# Nanobody variants against a microsporidian centromere protein J domain

The target was the Centromere protein J C-terminal domain-containing protein from Microsporidia.

Target sequence: MERQIKQKINLLDALIRKMENKQKISLIQILRSEVAKLKELNQEYKKMINEKKVVHEEQNKGRTRYYLNDGSTYVVSADKKYRYLYDAKSRIITYEFENGQVERTFPNGLKEIRYSDGSIAVRNGNKEYDYIK

Starting nanobody, numbered sequentially along the chain: EVQLVESGGGLVQPGGSLRLSCAASGFTFDNMYVIGWVRRAPGKGEELVARLDLFDGDTYYADSVKGRFTISADISKNTAYLQMNSLRVEDTAVYYCARVDMGSGYKFENAIWGQGTLVTVSS

Predicted complex (target, then binder):
């Protein structure tokens, strides 16, 4: 990211110097074009760094665990009826079930459950709170 | 200070049993940690004996101990355990407890280690 941002700064400096012999109205139009290009490049960079690659795989008791290059893990159950992702940055586990239900578990034990009908419940240990929606 | 403190080692006859404990202090076990037991016998390298994923209870055991050793944890007591049954002379080693993040559970990179407890199996 930093190297591509520096390259874009250098390009903008060159464009500014090239335009010193032109009227200010056209400068604004060129600067808007370069901002749009930078926004598009930043989105492409974010897509590239969000690609996760498997660096290690293991099977245990029919369950498959994929270890990813960013420290995340992805687990597929033995019967393949559910799978979960541990995201290393957030330290949140997200479960996806065949029926569309999604559950997120936080490091402190709090669990968010989004049912297939769109209703949401929040649970902390043995306590369950009313769903939100 | 962040520590793991092992206990429960000692001298035992072949066929006997021991339970090792690993108490965490300075931090709390959470669901996103993996706990491991590693042993080092005199003159030999390190061997991962057992591994426990605290989130889903998934376990791994070395072939040399499978069926004889059981790893467990009680998060509420901030303690992990290794139950060792049917002990053999070749199980003689210093046993170390370790904690890692879930993403490093297969290689124990950047683990927090205890200082170890000696288990001697001798007739």

All structures and outcomes here were predicted computationally, and none was measured in an experiment.

## R51S/F55N

The nanobody's Arg51 formed a salt bridge with target Glu58, while its Phe55 lay against target Tyr84, Ile93, Tyr95 and Thr105. The variant came out ahead in the prediction and became the baseline. Ser51 made no lasting contact, but Asn55 hydrogen-bonded to both tyrosines, whose hydroxyls may suit a polar partner.

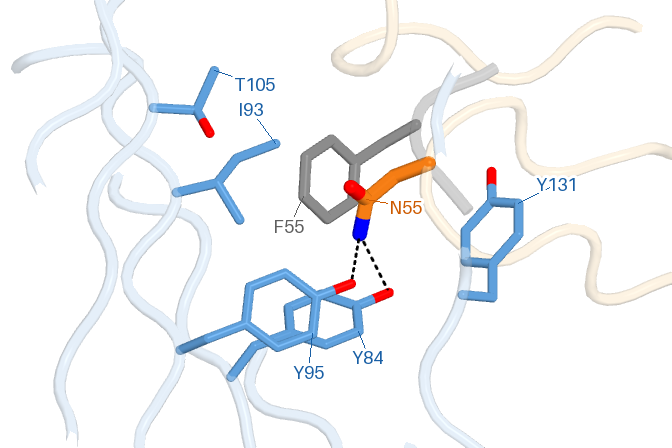
F55N near target Tyr84, Ile93 and Tyr95, with the old side chain gray, the new one orange and target residues blue. The close-ups each come from a single predicted structure, whose polar contacts are dashed; only those that persist from model to model count as bonds in the text.

## D101Y/Y106W

In CDR3, Asp101 hydrogen-bonded to target Tyr86, and Tyr106 rested on target His56 and Tyr67. The calculation strongly disfavored this pair and gave no reliable pose. Either larger side chain may have crowded the interface.

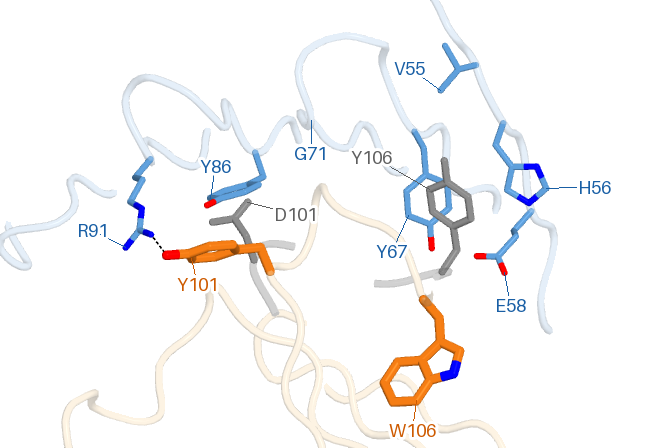
D101Y/Y106W with target His56, Tyr67 and Tyr86.

## D53E/Y106L

Asp53 in CDR2 paired with target Arg65, while Tyr106 covered target His56 and Tyr67. This variant fell far behind in the prediction. Its placement was uncertain, so the cost could have come from lengthening the acid, losing the ring, or both.

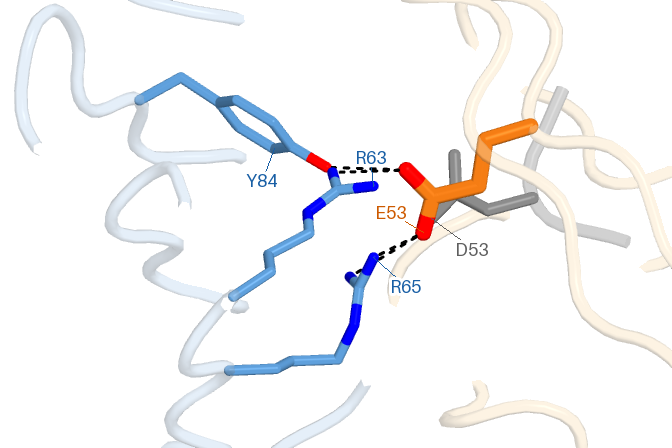
D53E beside target Arg63, Arg65 and Tyr84.

## M32S/N55Y

Met32 in CDR1 touched target Tyr86, Arg91, Ile93, Phe106 and Pro107; Asn55 hydrogen-bonded to target Tyr84 and Tyr95. The combination was heavily disfavored, and no dependable structure emerged to explain why.

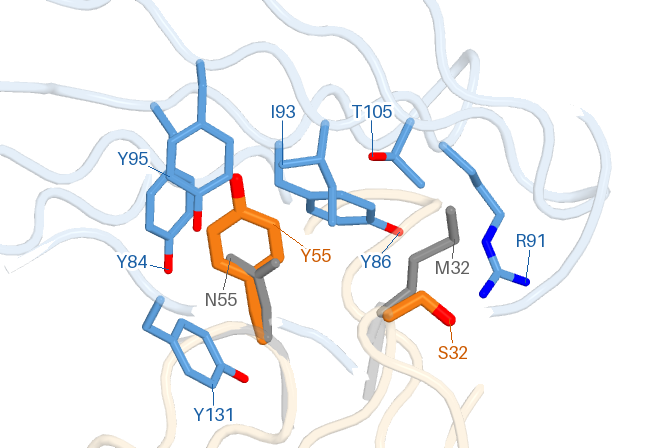
M32S/N55Y overlaid on the baseline pose, near target Tyr84, Tyr86 and Ile93.

## D56T/G57I

Asp56 formed salt bridges with target Arg63 and Arg65 and a hydrogen bond with target Tyr84; Gly57 had no consistent partner. The prediction put the variant far behind, without a clear binding mode. Losing the charge was a plausible cause, as was restricting the loop by replacing glycine.

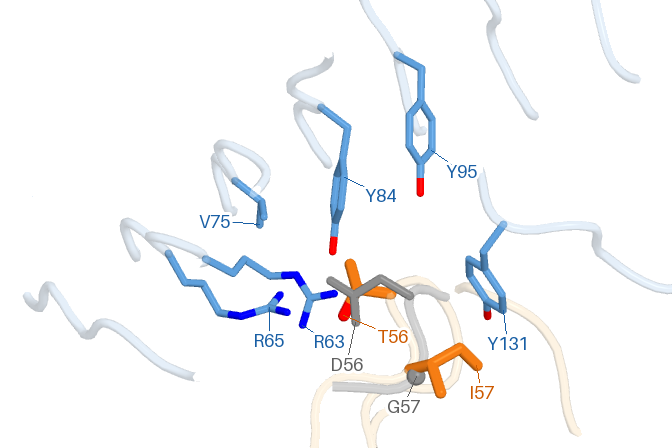
D56T/G57I overlaid on the baseline pose, near target Arg63, Arg65 and Tyr84.

## M32G/N55F

These mutations removed the Met32 side chain from the patch around target Tyr86 and Ile93, and restored phenylalanine where Asn55 bonded to target Tyr84 and Tyr95. The calculation strongly disfavored the result. No trustworthy pose remained, perhaps because packing and hydrogen bonds were given up together.

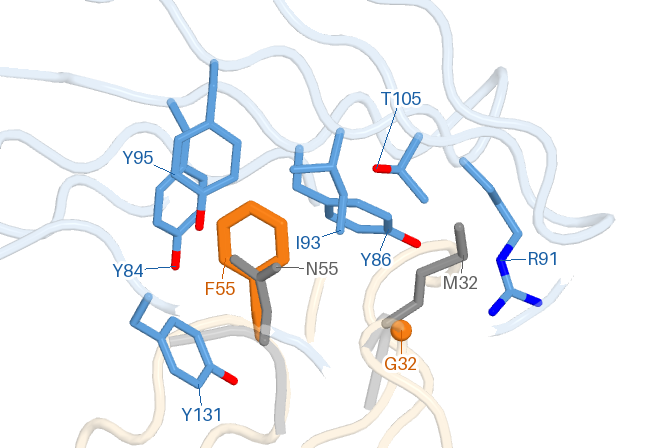
M32G/N55F overlaid on the baseline pose, near target Tyr86, Ile93 and Tyr95.

## S51R

Ser51 in CDR2 had no stable contact with the target. Returning it to arginine was favored, and this variant became the baseline. Arg51 regained its salt bridge with target Glu58, apparently outweighing the nearby positive charge of target Arg65. This suggested that F55N had supplied the first variant's gain.

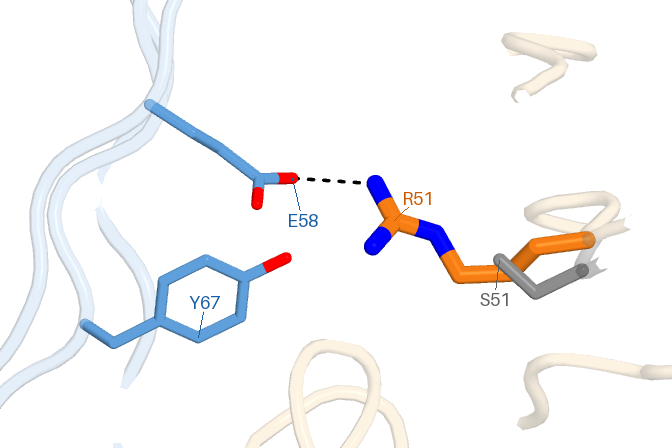
S51R with target Glu58 and Tyr67.

## N31F/G103T

Asn31 only grazed target Ile93, and Gly103 brushed target Tyr67, Gly71, Thr73 and Tyr86. The variant came out far behind and could not be placed reliably. Glycine often sits where little else fits, so threonine may have clashed, although N31F could also have been responsible.

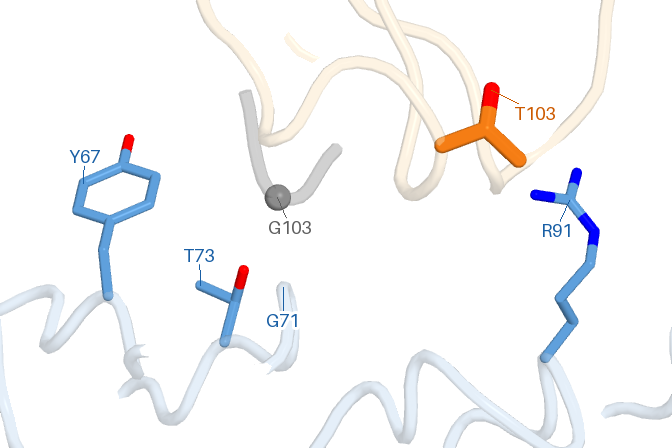
G103T overlaid on the baseline pose, near target Tyr67, Gly71 and Thr73.

## M32S/D53Y

Met32 lay against target Tyr86, Arg91 and Ile93, while Asp53 made a salt bridge with target Arg65. The pair came out ahead in the prediction, and both mutations entered the baseline. Ser32 still touched target Tyr86 and hydrogen-bonded to target Arg91; Tyr53 rested against target Arg65 and hydrogen-bonded to target Tyr67. These bonds may have repaid the lost salt bridge. Neither mutation was isolated, and M32S had fared poorly alongside N55Y, so context probably mattered.

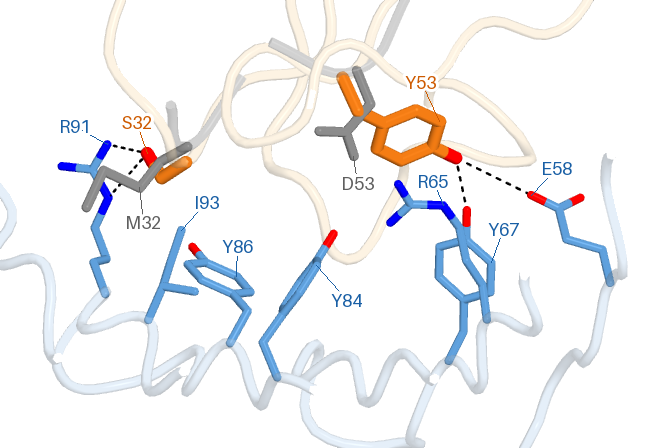
M32S/D53Y with target Arg65, Tyr67, Tyr86 and Arg91.

## Y53E/M102I

Tyr53 engaged target Arg65 and Tyr67, and Met102 sat on target Thr73 and Tyr86. Replacing both was strongly disfavored. Glu53 formed salt bridges with target Arg63 and Arg65 and a hydrogen bond with target Tyr84. Ile102 touched target Tyr84 and Tyr86, but the nanobody's Asp101 lost its hold on the latter. The new charge pairs apparently could not offset the contacts surrendered.

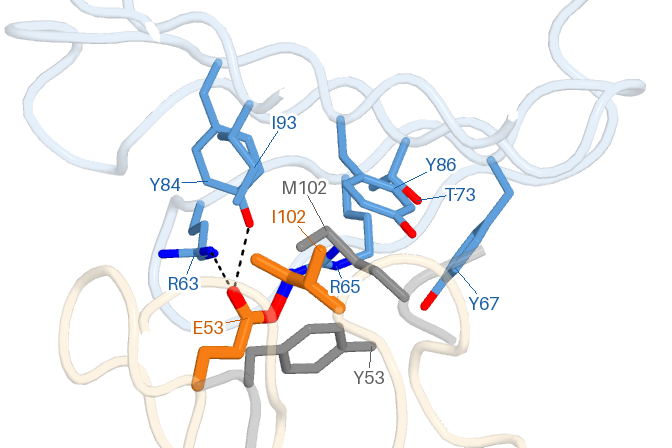
Y53E/M102I with target Arg63, Arg65, Tyr84 and Tyr86.

## D56M/D58G

Both aspartates paired with target Arg63 and Arg65; Asp56 also bonded to target Tyr84, and Asp58 to target Asn60. The variant trailed far behind in the prediction, with no settled pose. Removing both acids probably left the arginines without countercharges.

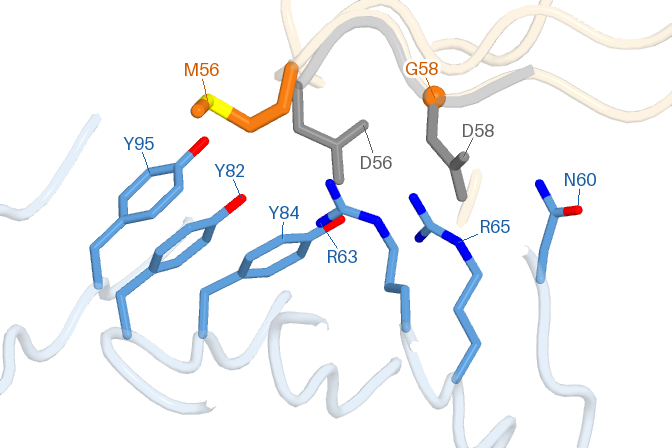
D56M/D58G overlaid on the baseline pose, near target Asn60, Arg63 and Arg65.

## D58G

Here only Asp58 changed, giving up the side chain that met target Asn60, Arg63 and Arg65. This too was heavily disfavored, and no convincing complex emerged. Keeping Asp56 was therefore insufficient; lost polar contacts and a more flexible loop were both plausible reasons.

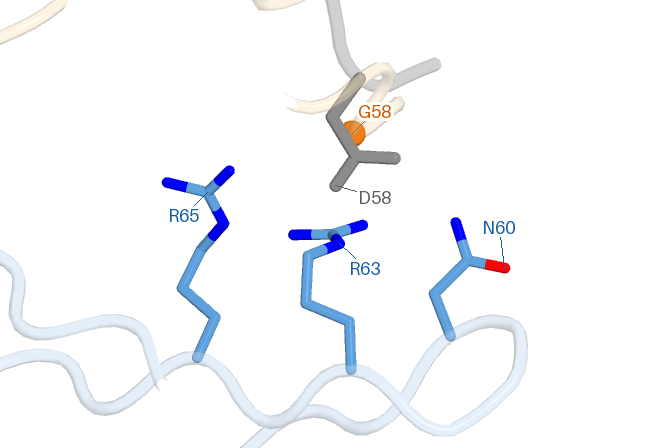
D58G beside target Asn60, Arg63 and Arg65.

## Y33D/Y53N

Tyr33 hydrogen-bonded to target Arg91, while Tyr53 contacted target Arg65 and Tyr67. The calculation placed this variant far behind and left its orientation unresolved. The shorter side chains may have failed to reach the tyrosines' partners.

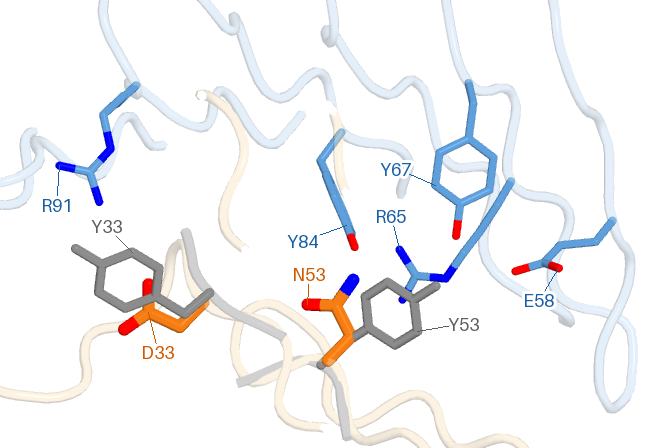
Y33D/Y53N overlaid on the baseline pose, near target Arg65, Tyr67 and Arg91.

## N31P/N55Y

Asn31 touched target Thr105, and Asn55 hydrogen-bonded to target Tyr84 and Tyr95. The variant came out about level, so the baseline stayed. Pro31 kept the threonine contact, while Tyr55 lay against target Tyr84 and Ile93 without the hydrogen bonds. Ring packing may have compensated for them in this setting.

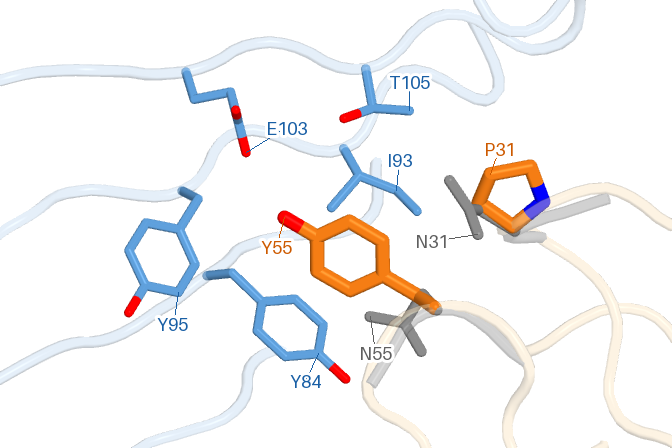
N31P/N55Y with target Tyr84, Ile93, Tyr95 and Thr105.

## D58N/Y106I

Asp58 bonded to target Asn60 and paired with target Arg63 and Arg65; Tyr106 covered target His56 and Tyr67. The calculation disfavored these mutations by a wide margin. Asn58 hydrogen-bonded to target Asn60 and Arg63 but made no salt bridges, and Ile106 kept the tyrosine's partners. The missing charge was a likely cause, though losing the ring may have contributed.

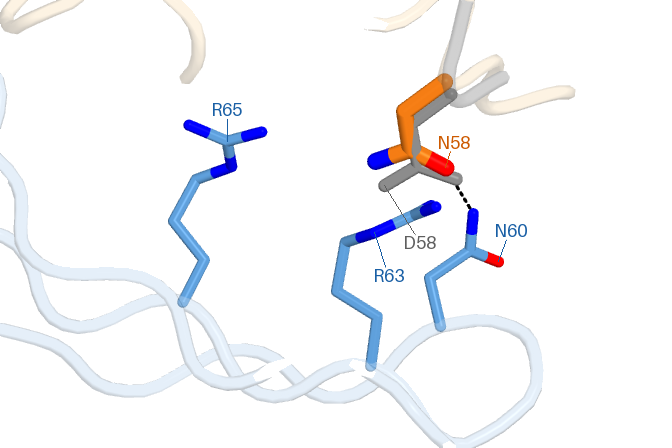
D58N beside target Asn60, Arg63 and Arg65.

## Y106R

Tyr106, resting on target His56 and Tyr67, was changed alone. The variant came out behind in the prediction. Arg106 touched the same residues, while the nanobody's Ser32 lost contact with target Tyr86. A flexible, charged chain probably suited this aromatic patch less well than a ring.

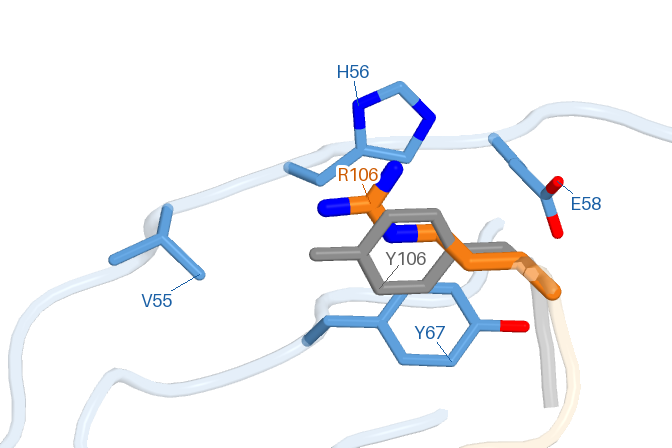
Y106R with target His56, Glu58 and Tyr67.

## The best design: M32S/D53Y/F55N

The last baseline was the best overall, far ahead of the start in the prediction and with a confidently modelled interface.

Its sequence: EVQLVESGGGLVQPGGSLRLSCAASGFTFDNSYVIGWVRRAPGKGEELVARLYLNDGDTYYADSVKGRFTISADISKNTAYLQMNSLRVEDTAVYYCARVDMGSGYKFENAIWGQGTLVTVSS

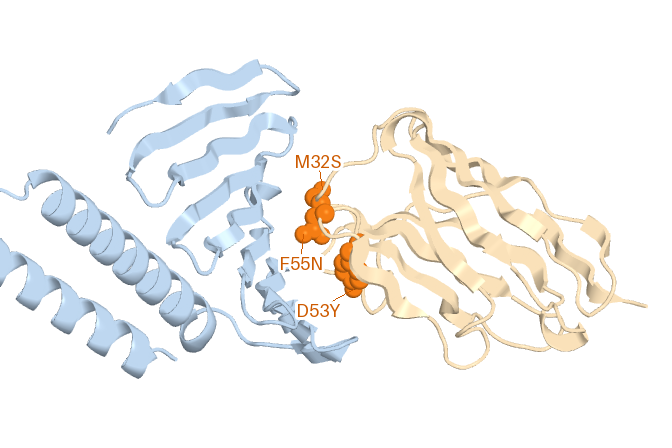
The whole complex, with the target pale blue, the nanobody pale orange and the M32S/D53Y/F55N side chains as orange spheres.

## What the predictions favored

CDR2 carried much of the modelled interface. The predictions favored aspartates at binder positions 56 and 58, facing target Arg63 and Arg65, and arginine at 51, facing target Glu58. Single mutations supported Arg51 and Asp58 most directly.

Around these charges, they favored side chains that combined packing with hydrogen bonding: Asn55 against target Tyr84 and Tyr95, and, as a pair, Tyr53 against target Arg65 and Tyr67 with Ser32 against target Tyr86 and Arg91. The binder's Asp30 and Tyr33 also engaged that last arginine. In CDR3, the best design kept Asp101 and Met102 on target Tyr86, and Tyr106 on target His56 and Tyr67.

The changes to avoid were removing the CDR2 acids or replacing Tyr106. Glutamate at 53 and larger residues at 101 or 103 also appeared only in disfavored variants, though always alongside another mutation.